Designing a minibinder against an actinomycete transcriptional regulator domain

The surface our binder covers is mostly helical, with leucines and a tyrosine lying among charged side chains. It belongs to an HTH-type transcriptional regulator MT1864/Rv1816-like C-terminal domain-containing protein from Actinomycetes. Every structure and binding outcome here is computed, and none is measured.

The target sequence: MLAALAIRGWVHMTLDLELVQSCKGIGSRERLYRAVLAFLTVARERPYLYALMFITPSRDPRAIITAASRAQDVFLAIVADVVGQGDARSRGALLMSSAHGIAGMERSGQLSEKKWGTTGDQLLQQLIALLGR

The starting binder, 85 residues long: MSLEEIKKDGFDEIDKELGEDIAEKFLDYFVMGTERNPNFDEDDLDDLLDDFVEDNGLSDEDAKKFKKIASRFFRDYEKYKRRNS

Backbone model:
């Protein structure tokens, strides 16, 4: 069932984010980079699963929303370690929308290093470096 | 029929014969193969299916079932594209 796939996708995301959150020795900005990279990796390697998780409407979305909320809570805690609680939601939204855009441009061939002088990974690093200024 | 309905029907057919994980992964391969190649054709599909069979260790029997279903799915996809181009 497609809903079950989306739920498992979000459960796996939560576990990955919790592992990232537990890596205290690498610094908060590096944890945030790895957290956003976890989302970008799903978009790159599992684009149909990614669409089910984020874009494709479900007939009964409640269980998907619950699973997604768990991952989002962990993600926002990682963001808050960098920018503080007061800005975590807005900066988290900025990062997630940027990751979505990076994945889309990569998939359509519109984000080439030859054309822009950067990669999607480098662009994420640049975005995170600008946060908390 | 929308593209999302075609993908769902393809998913359901593969899931029935080969399981949910194989069905989902095939659609990942298909999306990856078609998004950068607007001229994706049957030769490209054959290459994709061979890669999929190898990557997922499908038996000869399962590979035969898989390729038959995937080819039917692709014909539906091509029909959709011609109507909506």
């Amino acid at each position: 069932m497609l809903a079950a796939l989306a739920i498992r996708g979000w459960v796996h995301m939560t576990l990955d984010l919790e592992l990232v959150q537990s890596c205290k020795g690498i610094g908060s900005r590096e944890r945030l980079y790895r957290a956003v990279l976890a989302f970008l990796t799903v978009a790159r390697e599992r684009p149909y699963l990614y669409a089910l998780m984020f874009i494709t409407p479900s007939r009964d979305p409640r269980a998907i929303i619950t699973a997604a909320s768990r991952a989002q809570d962990v993600f926002l805690a990682i963001v808050a370690d960098v920018v503080g609680q007061g800005d975590a939601r807005s900066r988290g939204a900025l990062l997630m929308s940027s990751a979505h855009g990076i994945a889309g441009m990569e998939r359509s061939g519109q984000l080439s290093e030859k054309k822009w002088g950067t990669t999607g990974d480098q662009l994420l690093q640049q975005l995170i470096a600008l946060l908390g200024r | 029929m929308s593209l999302e309905e075609i993908k769902k029907d393809g998913f359901d057919e593969i899931d029935k014969e080969l399981g949910e994980d194989i069905a989902e992964k095939f659609l990942d391969y298909f999306v990856m193969g078609t998004e950068r190649n607007p001229n994706f054709d049957e030769d490209d599909l054959d290459d994709l299916l061979d890669d999929f069979v190898e990557d997922n260790g499908l038996s000869d029997e399962d590979a035969k079932k898989f390729k038959k279903i995937a080819s039917r799915f692709f014909r539906d996809y091509e029909k959709y594209k011609r109507r909506n181009s």

The binder's first helix faces the target's Leu2, Leu5 and Tyr48. Its second helix reaches the target's Met1, Leu5, Arg8 and the stretch from Arg46 to Leu49, and the following loop meets the target's Glu106 and Arg107. Each step mutates the best binder so far, called the parent, and is compared with it.

1. What happens if we change phenylalanine 11 to methionine, where the binder's first helix rests against the target's Leu2 and Leu5? The variant comes out far behind in the prediction and cannot be placed reliably on the target. Methionine is hydrophobic too, but a flexible chain probably cannot replace a broad, rigid ring against these leucines.

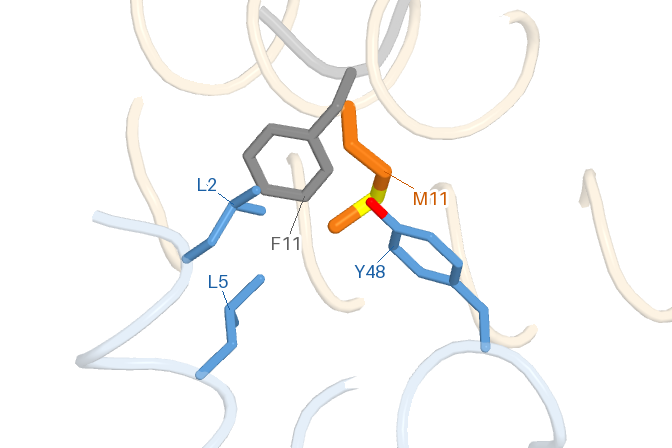
Phenylalanine 11 to methionine near Leu2, Leu5 and Tyr48, with the old side chain gray, the new one orange and target residues blue. These views use one predicted model apiece and draw its polar contacts as dashes; the text follows the consensus of the predictions, so the two can differ.

2. What about methionine 1 to proline together with aspartate 28 to asparagine? The binder's Met1 has no steady target contact, while its second-helix Asp28 lies against the target's Arg46 and Pro47, forms a salt bridge with Arg46 and hydrogen-bonds to the backbone of Tyr48 and Leu49. The predicted effect is strongly negative, and the binding position becomes uncertain. Losing a charge suited to backbone NH groups is a plausible cause, though the proline may contribute.

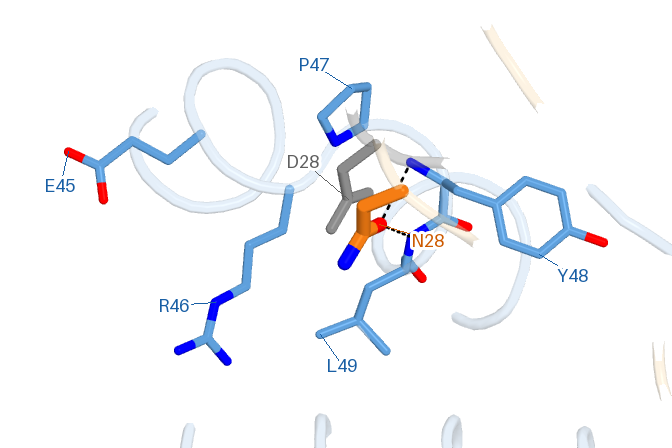
Aspartate 28 to asparagine beside the target's Arg46, Pro47, Tyr48 and Leu49.

3. Suppose we combine lysine 8 to glutamine, glutamate 24 to lysine and arginine 36 to histidine? In the parent, Lys8 touches the target's Leu2, Glu24 touches Leu5 and pairs with Arg46, and the loop residue Arg36 hydrogen-bonds to the backbone of Glu106. The combination underperforms badly in silico, with no dependable binding arrangement. A lysine facing the target's Arg46 could turn attraction into repulsion, but the mutations are not tested separately.

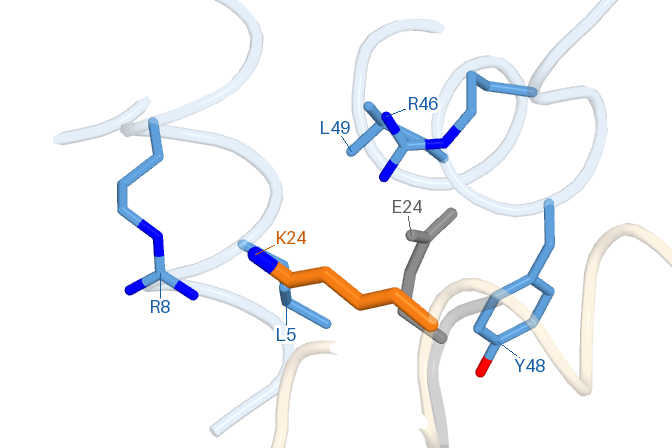
Glutamate 24 to lysine, overlaid on the parent's pose near the target's Leu5, Arg46 and Leu49.

4. How does phenylalanine 11 to asparagine fare, at the ring that lies on the target's Leu2 and Leu5? It is computed to be highly unfavorable, and the complex is left ill-defined. A small polar amide offers the leucines little cover. Taken with the methionine result, this suggests that the site needs the ring's shape as well as its hydrophobicity.

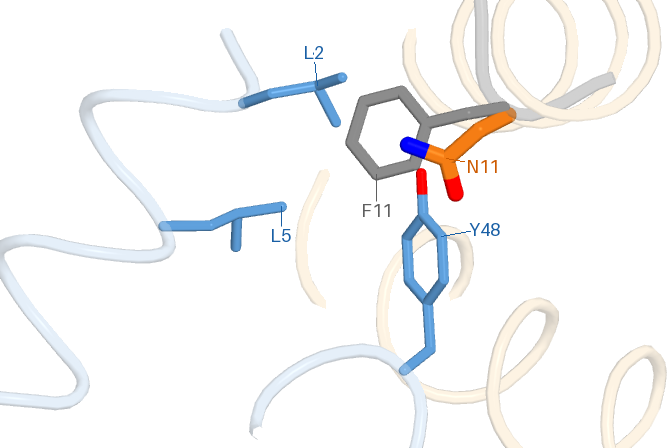
Phenylalanine 11 to asparagine, overlaid on the parent's pose near the target's Leu2, Leu5 and Tyr48.

5. What follows from leucine 27 to tyrosine, aspartate 28 to glutamine and glutamate 35 to tryptophan? Leu27 touches the target's Tyr48, Asp28 engages Arg46 through Leu49, and Glu35, in the loop, makes a salt bridge with Arg107. This variant falls far behind in the prediction, without a trustworthy placement. Lost acidic groups or crowding by larger side chains could each be responsible.

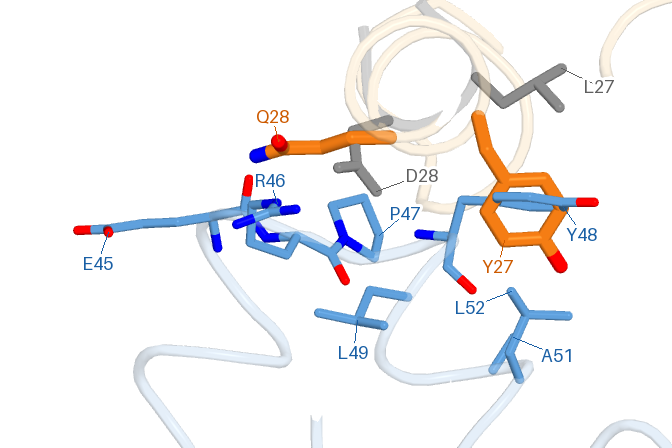
Aspartate 28 to glutamine and leucine 27 to tyrosine, overlaid on the parent's pose beside the target's Arg46 through Leu49.

6. What if the first helix takes lysine 8 to asparagine, aspartate 12 to isoleucine and aspartate 15 to alanine? Lys8 touches the target's Leu2, and neither aspartate has a steady partner. The trio comes out ahead in the prediction and becomes the parent. Asn8 keeps the Leu2 contact and adds a hydrogen bond to Tyr48. Ile12 and Ala15 settle against the target's Met1, as do the binder's Phe11 and Glu20. The binder's Glu24 gains Leu49, while Glu20 leaves Leu5. Nonpolar cover for the methionine and the new hydrogen bond may both help, though no single mutation can be credited.

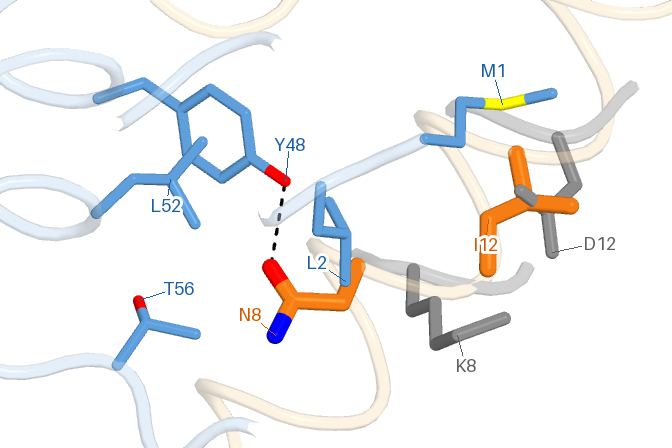
Lysine 8 to asparagine and aspartate 12 to isoleucine near the target's Met1, Leu2 and Tyr48.

7. What does lysine 7 to methionine do, where the first helix leans on the target's Tyr48? Its predicted effect is large and negative. Met7 still touches the tyrosine, but the binder's Ala15 loses the target's Met1. Lysine's charged tip may matter, although the contacts do not explain so large a drop.

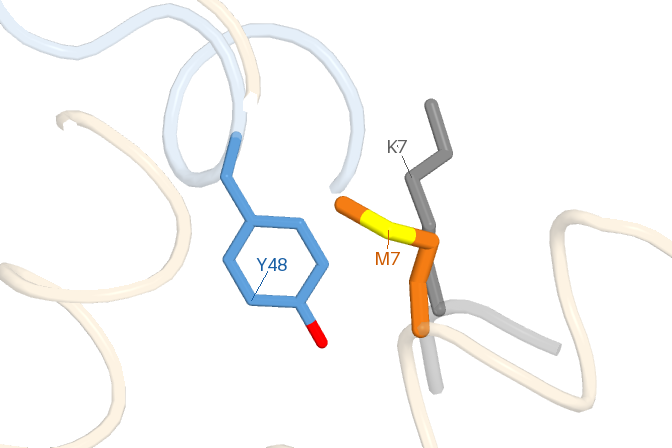
Lysine 7 to methionine next to the target's Tyr48.

8. And glutamate 24 to valine with methionine 32 to tryptophan, both in the second helix? Glu24 touches the target's Leu5 and Leu49 and pairs with Arg46, while Met32 rests on Pro47. The pair is computed to be very unfavorable, leaving the binder's position unresolved. Valine cannot form the salt bridge and tryptophan may be too bulky, so either could be the cause.

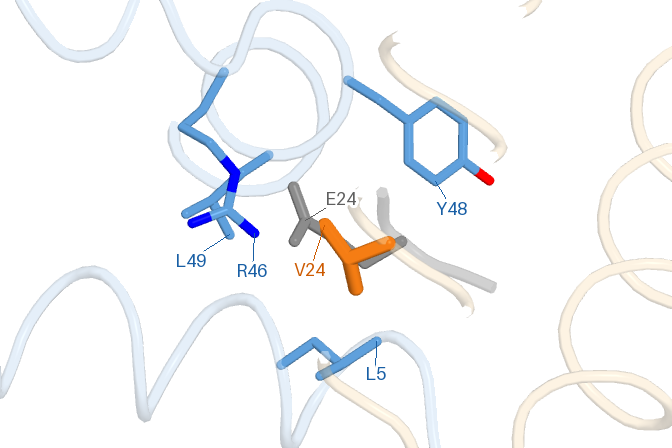
Glutamate 24 to valine among the target's Leu5, Arg46, Tyr48 and Leu49.

9. What should we expect from glutamate 4 to histidine, at a first-helix position with no steady target contact? The mutation underperforms by a wide margin in silico, and no reliable complex emerges. The parent's contacts offer no explanation.

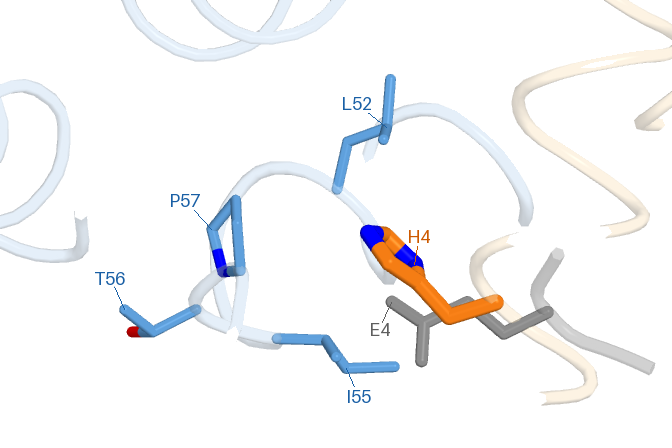
Glutamate 4 to histidine near the target's Leu52, Ile55, Thr56 and Pro57.

10. Where does glutamate 20 to arginine take us, given that this second-helix residue touches the target's Met1 and forms a salt bridge with Arg8? It lands far behind in the prediction, with no settled placement. The likely reason is electrostatic, since a positive side chain now stands where an acid complemented the target's arginine.

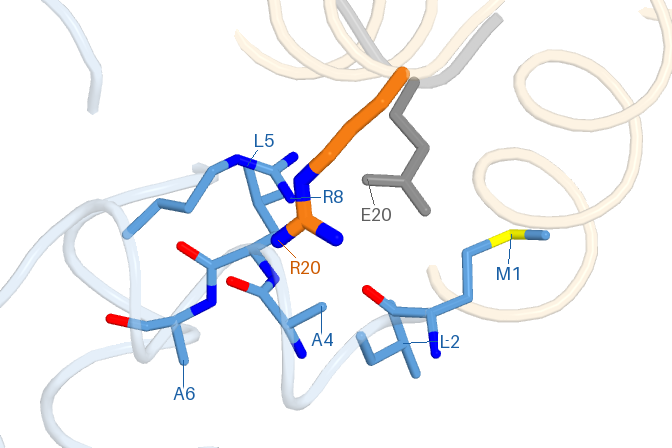
Glutamate 20 to arginine, overlaid on the parent's pose near the target's Met1, Leu5 and Arg8.

11. How about alanine 15 to leucine, leucine 27 to aspartate and aspartate 28 to glutamate? Ala15 touches the target's Met1 and Leu27 its Tyr48, while Asp28 lies on Arg46 and Pro47 and bonds to the backbone of Tyr48 and Leu49. The predicted effect is sharply negative, and the docking is uncertain. A charge against the tyrosine ring may be costly, and glutamate may be too long for the backbone hydrogen bonds, but these effects are not separated.

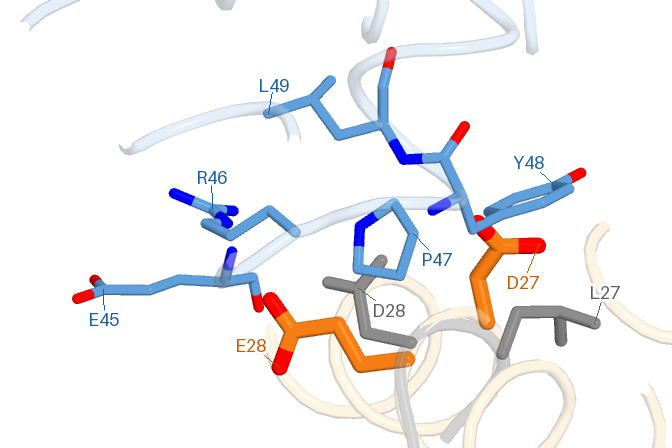
Aspartate 28 to glutamate and leucine 27 to aspartate, overlaid on the parent's pose beside the target's Arg46 through Leu49.

12. What comes of glutamate 24 to glutamine, at the residue that touches the target's Leu5 and Leu49 and pairs with Arg46? This is computed to be strongly unfavorable, and the binder has no clear position. Glutamine keeps nearly the same shape without the charge, which points to the salt bridge as important. The lysine and valine variants fit that reading.

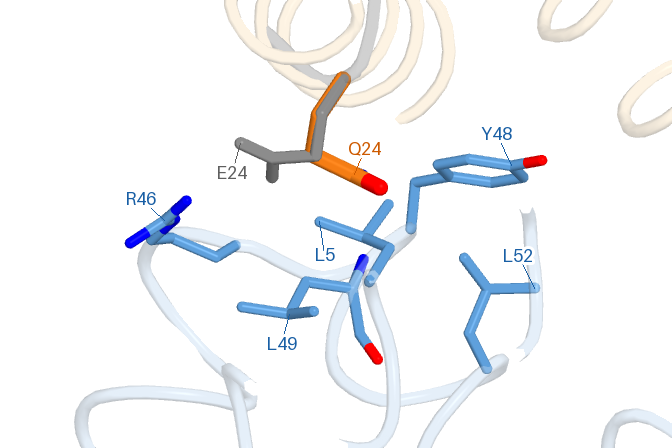
Glutamate 24 to glutamine, overlaid on the parent's pose near the target's Leu5, Arg46 and Leu49.

13. What is the effect of asparagine 8 to leucine, where the binder touches the target's Leu2 and hydrogen-bonds to Tyr48? The variant underperforms severely in silico and yields no credible complex. Leucine cannot make that hydrogen bond, but the starting lysine holds a pose without it, so leucine's bulk or lack of polarity probably matters too.

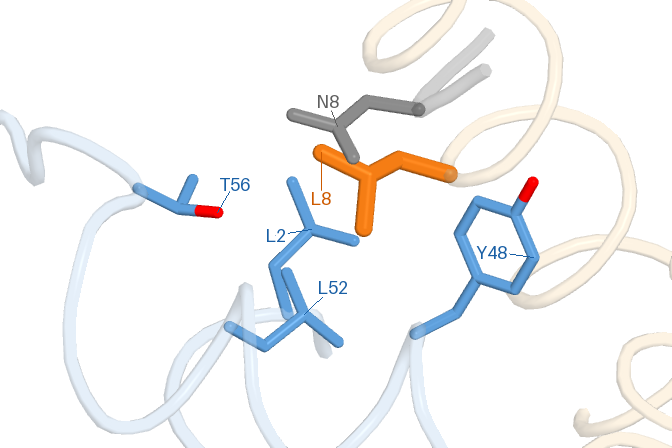
Asparagine 8 to leucine near the target's Leu2, Tyr48 and Leu52.

14. Suppose we pair lysine 7 to arginine with glutamate 20 to proline? Lys7 lies on the target's Tyr48, and Glu20 touches Met1 and pairs with Arg8. The prediction puts this variant far behind and cannot locate it dependably. Proline removes the acid facing Arg8 and may distort the binder's second helix, though Arg7 could share the blame.

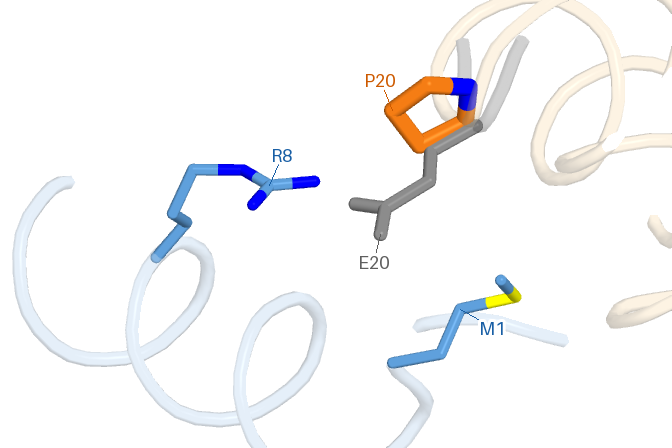
Glutamate 20 to proline, overlaid on the parent's pose near the target's Met1 and Arg8.

15. What about glutamate 4 to alanine with phenylalanine 11 to leucine? Glu4 has no steady partner, whereas Phe11 now touches the target's Met1, Leu2, Leu5 and Tyr48. The predicted effect is heavily negative, with the binding arrangement in doubt. Losing the ring fits the earlier results at position 11, but position 4 is also sensitive, so the cause remains open.

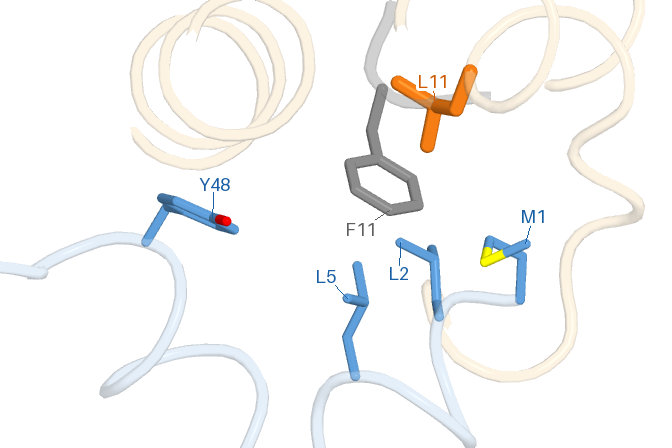
Phenylalanine 11 to leucine among the target's Met1, Leu2, Leu5 and Tyr48.

16. How does glutamate 4 to glutamine compare, again at a residue without a steady target contact? It outperforms the parent in silico and is carried forward. Gln4 just grazes the target's Tyr48, Ala51 and Leu52. A flexible, neutral amide may suit this largely nonpolar edge better than an acid or a histidine ring does, although such light contacts explain little.

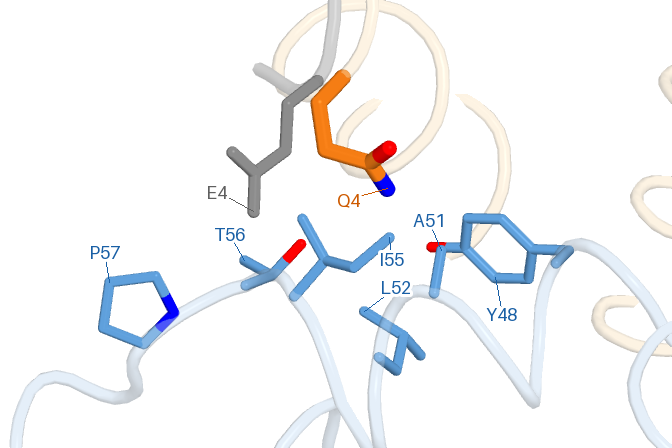
Glutamate 4 to glutamine near the target's Tyr48, Ala51, Leu52 and Ile55.

17. What happens with valine 31 to methionine and methionine 32 to isoleucine, second-helix neighbors that both touch the target's Pro47? Together they are computed to be favorable, giving a new parent. Both keep Pro47, while Met31 also reaches Tyr48 and Ile32 meets Glu45. Broader packing around the proline is a likely reason, though we cannot divide the credit.

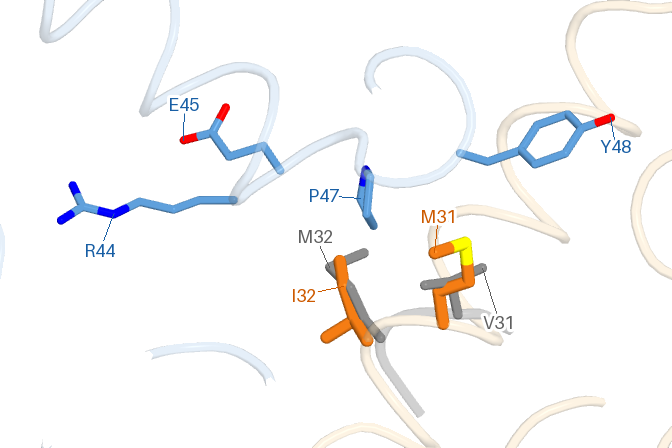
Methionine 32 to isoleucine and valine 31 to methionine beside the target's Glu45, Pro47 and Tyr48.

18. And lysine 7 to arginine with alanine 15 to leucine, at residues touching the target's Tyr48 and Met1, respectively? The pair comes out behind in the prediction, so the parent stays. Arg7 keeps Tyr48, and the binder's Asp28 gains a salt bridge with Arg46. However, Leu15 only brushes the target's Met1, and the binder's Phe11, Ile12 and Glu20 lose it. The larger leucine may push that methionine away, though neither mutation is tested alone.

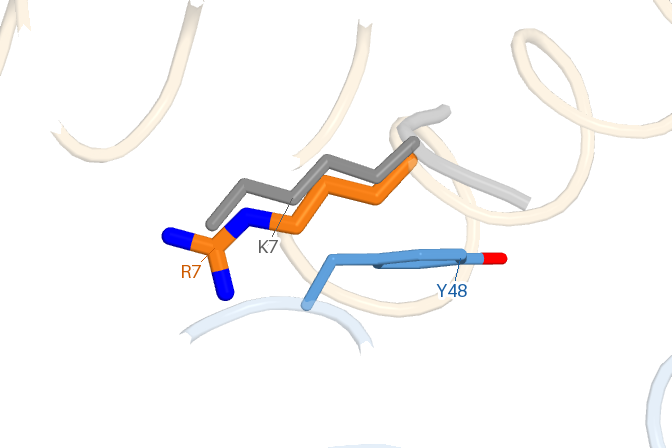
Lysine 7 to arginine next to the target's Tyr48.

The best design overall comes from step 17 and carries Gln4, Asn8, Ile12, Ala15, Met31 and Ile32. It comes out far ahead of the start in the prediction, with a confidently modelled interface in which its Gln4 rests against the target's Ile55.

The final sequence: MSLQEIKNDGFIEIAKELGEDIAEKFLDYFMIGTERNPNFDEDDLDDLLDDFVEDNGLSDEDAKKFKKIASRFFRDYEKYKRRNS

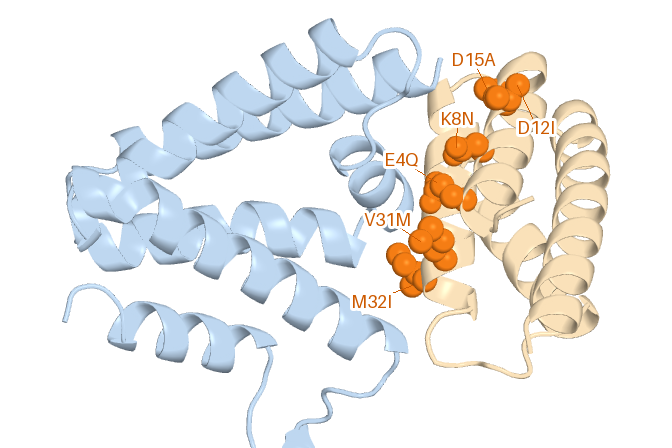
The whole final complex, with the target pale blue, the binder pale orange and side chains that differ from the start as orange spheres.

So what does this target want from a binder? The predictions favor a hydrophobic center, with the binder's Phe11 against the target's Met1, Leu2, Leu5 and Tyr48. Around the target's Tyr48 they favor the binder's Lys7, Leu27 and hydrogen-bonding Asn8, with neutral Gln4 at the edge. They also favor nonpolar cover from Ile12 and small Ala15 for the target's Met1, and from Met31 and Ile32 for its Pro47, though these mutations are tested only in groups.

Around that center, the predictions favor well-placed acids: Glu20 for the target's Arg8, Glu24 for its Arg46, and probably short Asp28 for the backbone of its Tyr48 and Leu49. The binder's Glu35 and Arg36 remain beside the target's Arg107 and Glu106, but their separate value is untested.

The predictions argue against replacing the ring at binder position 11, removing or reversing those acidic charges, and placing histidine at 4, methionine at 7 or leucine at 8. More tentatively, they also disfavor added bulk at 15.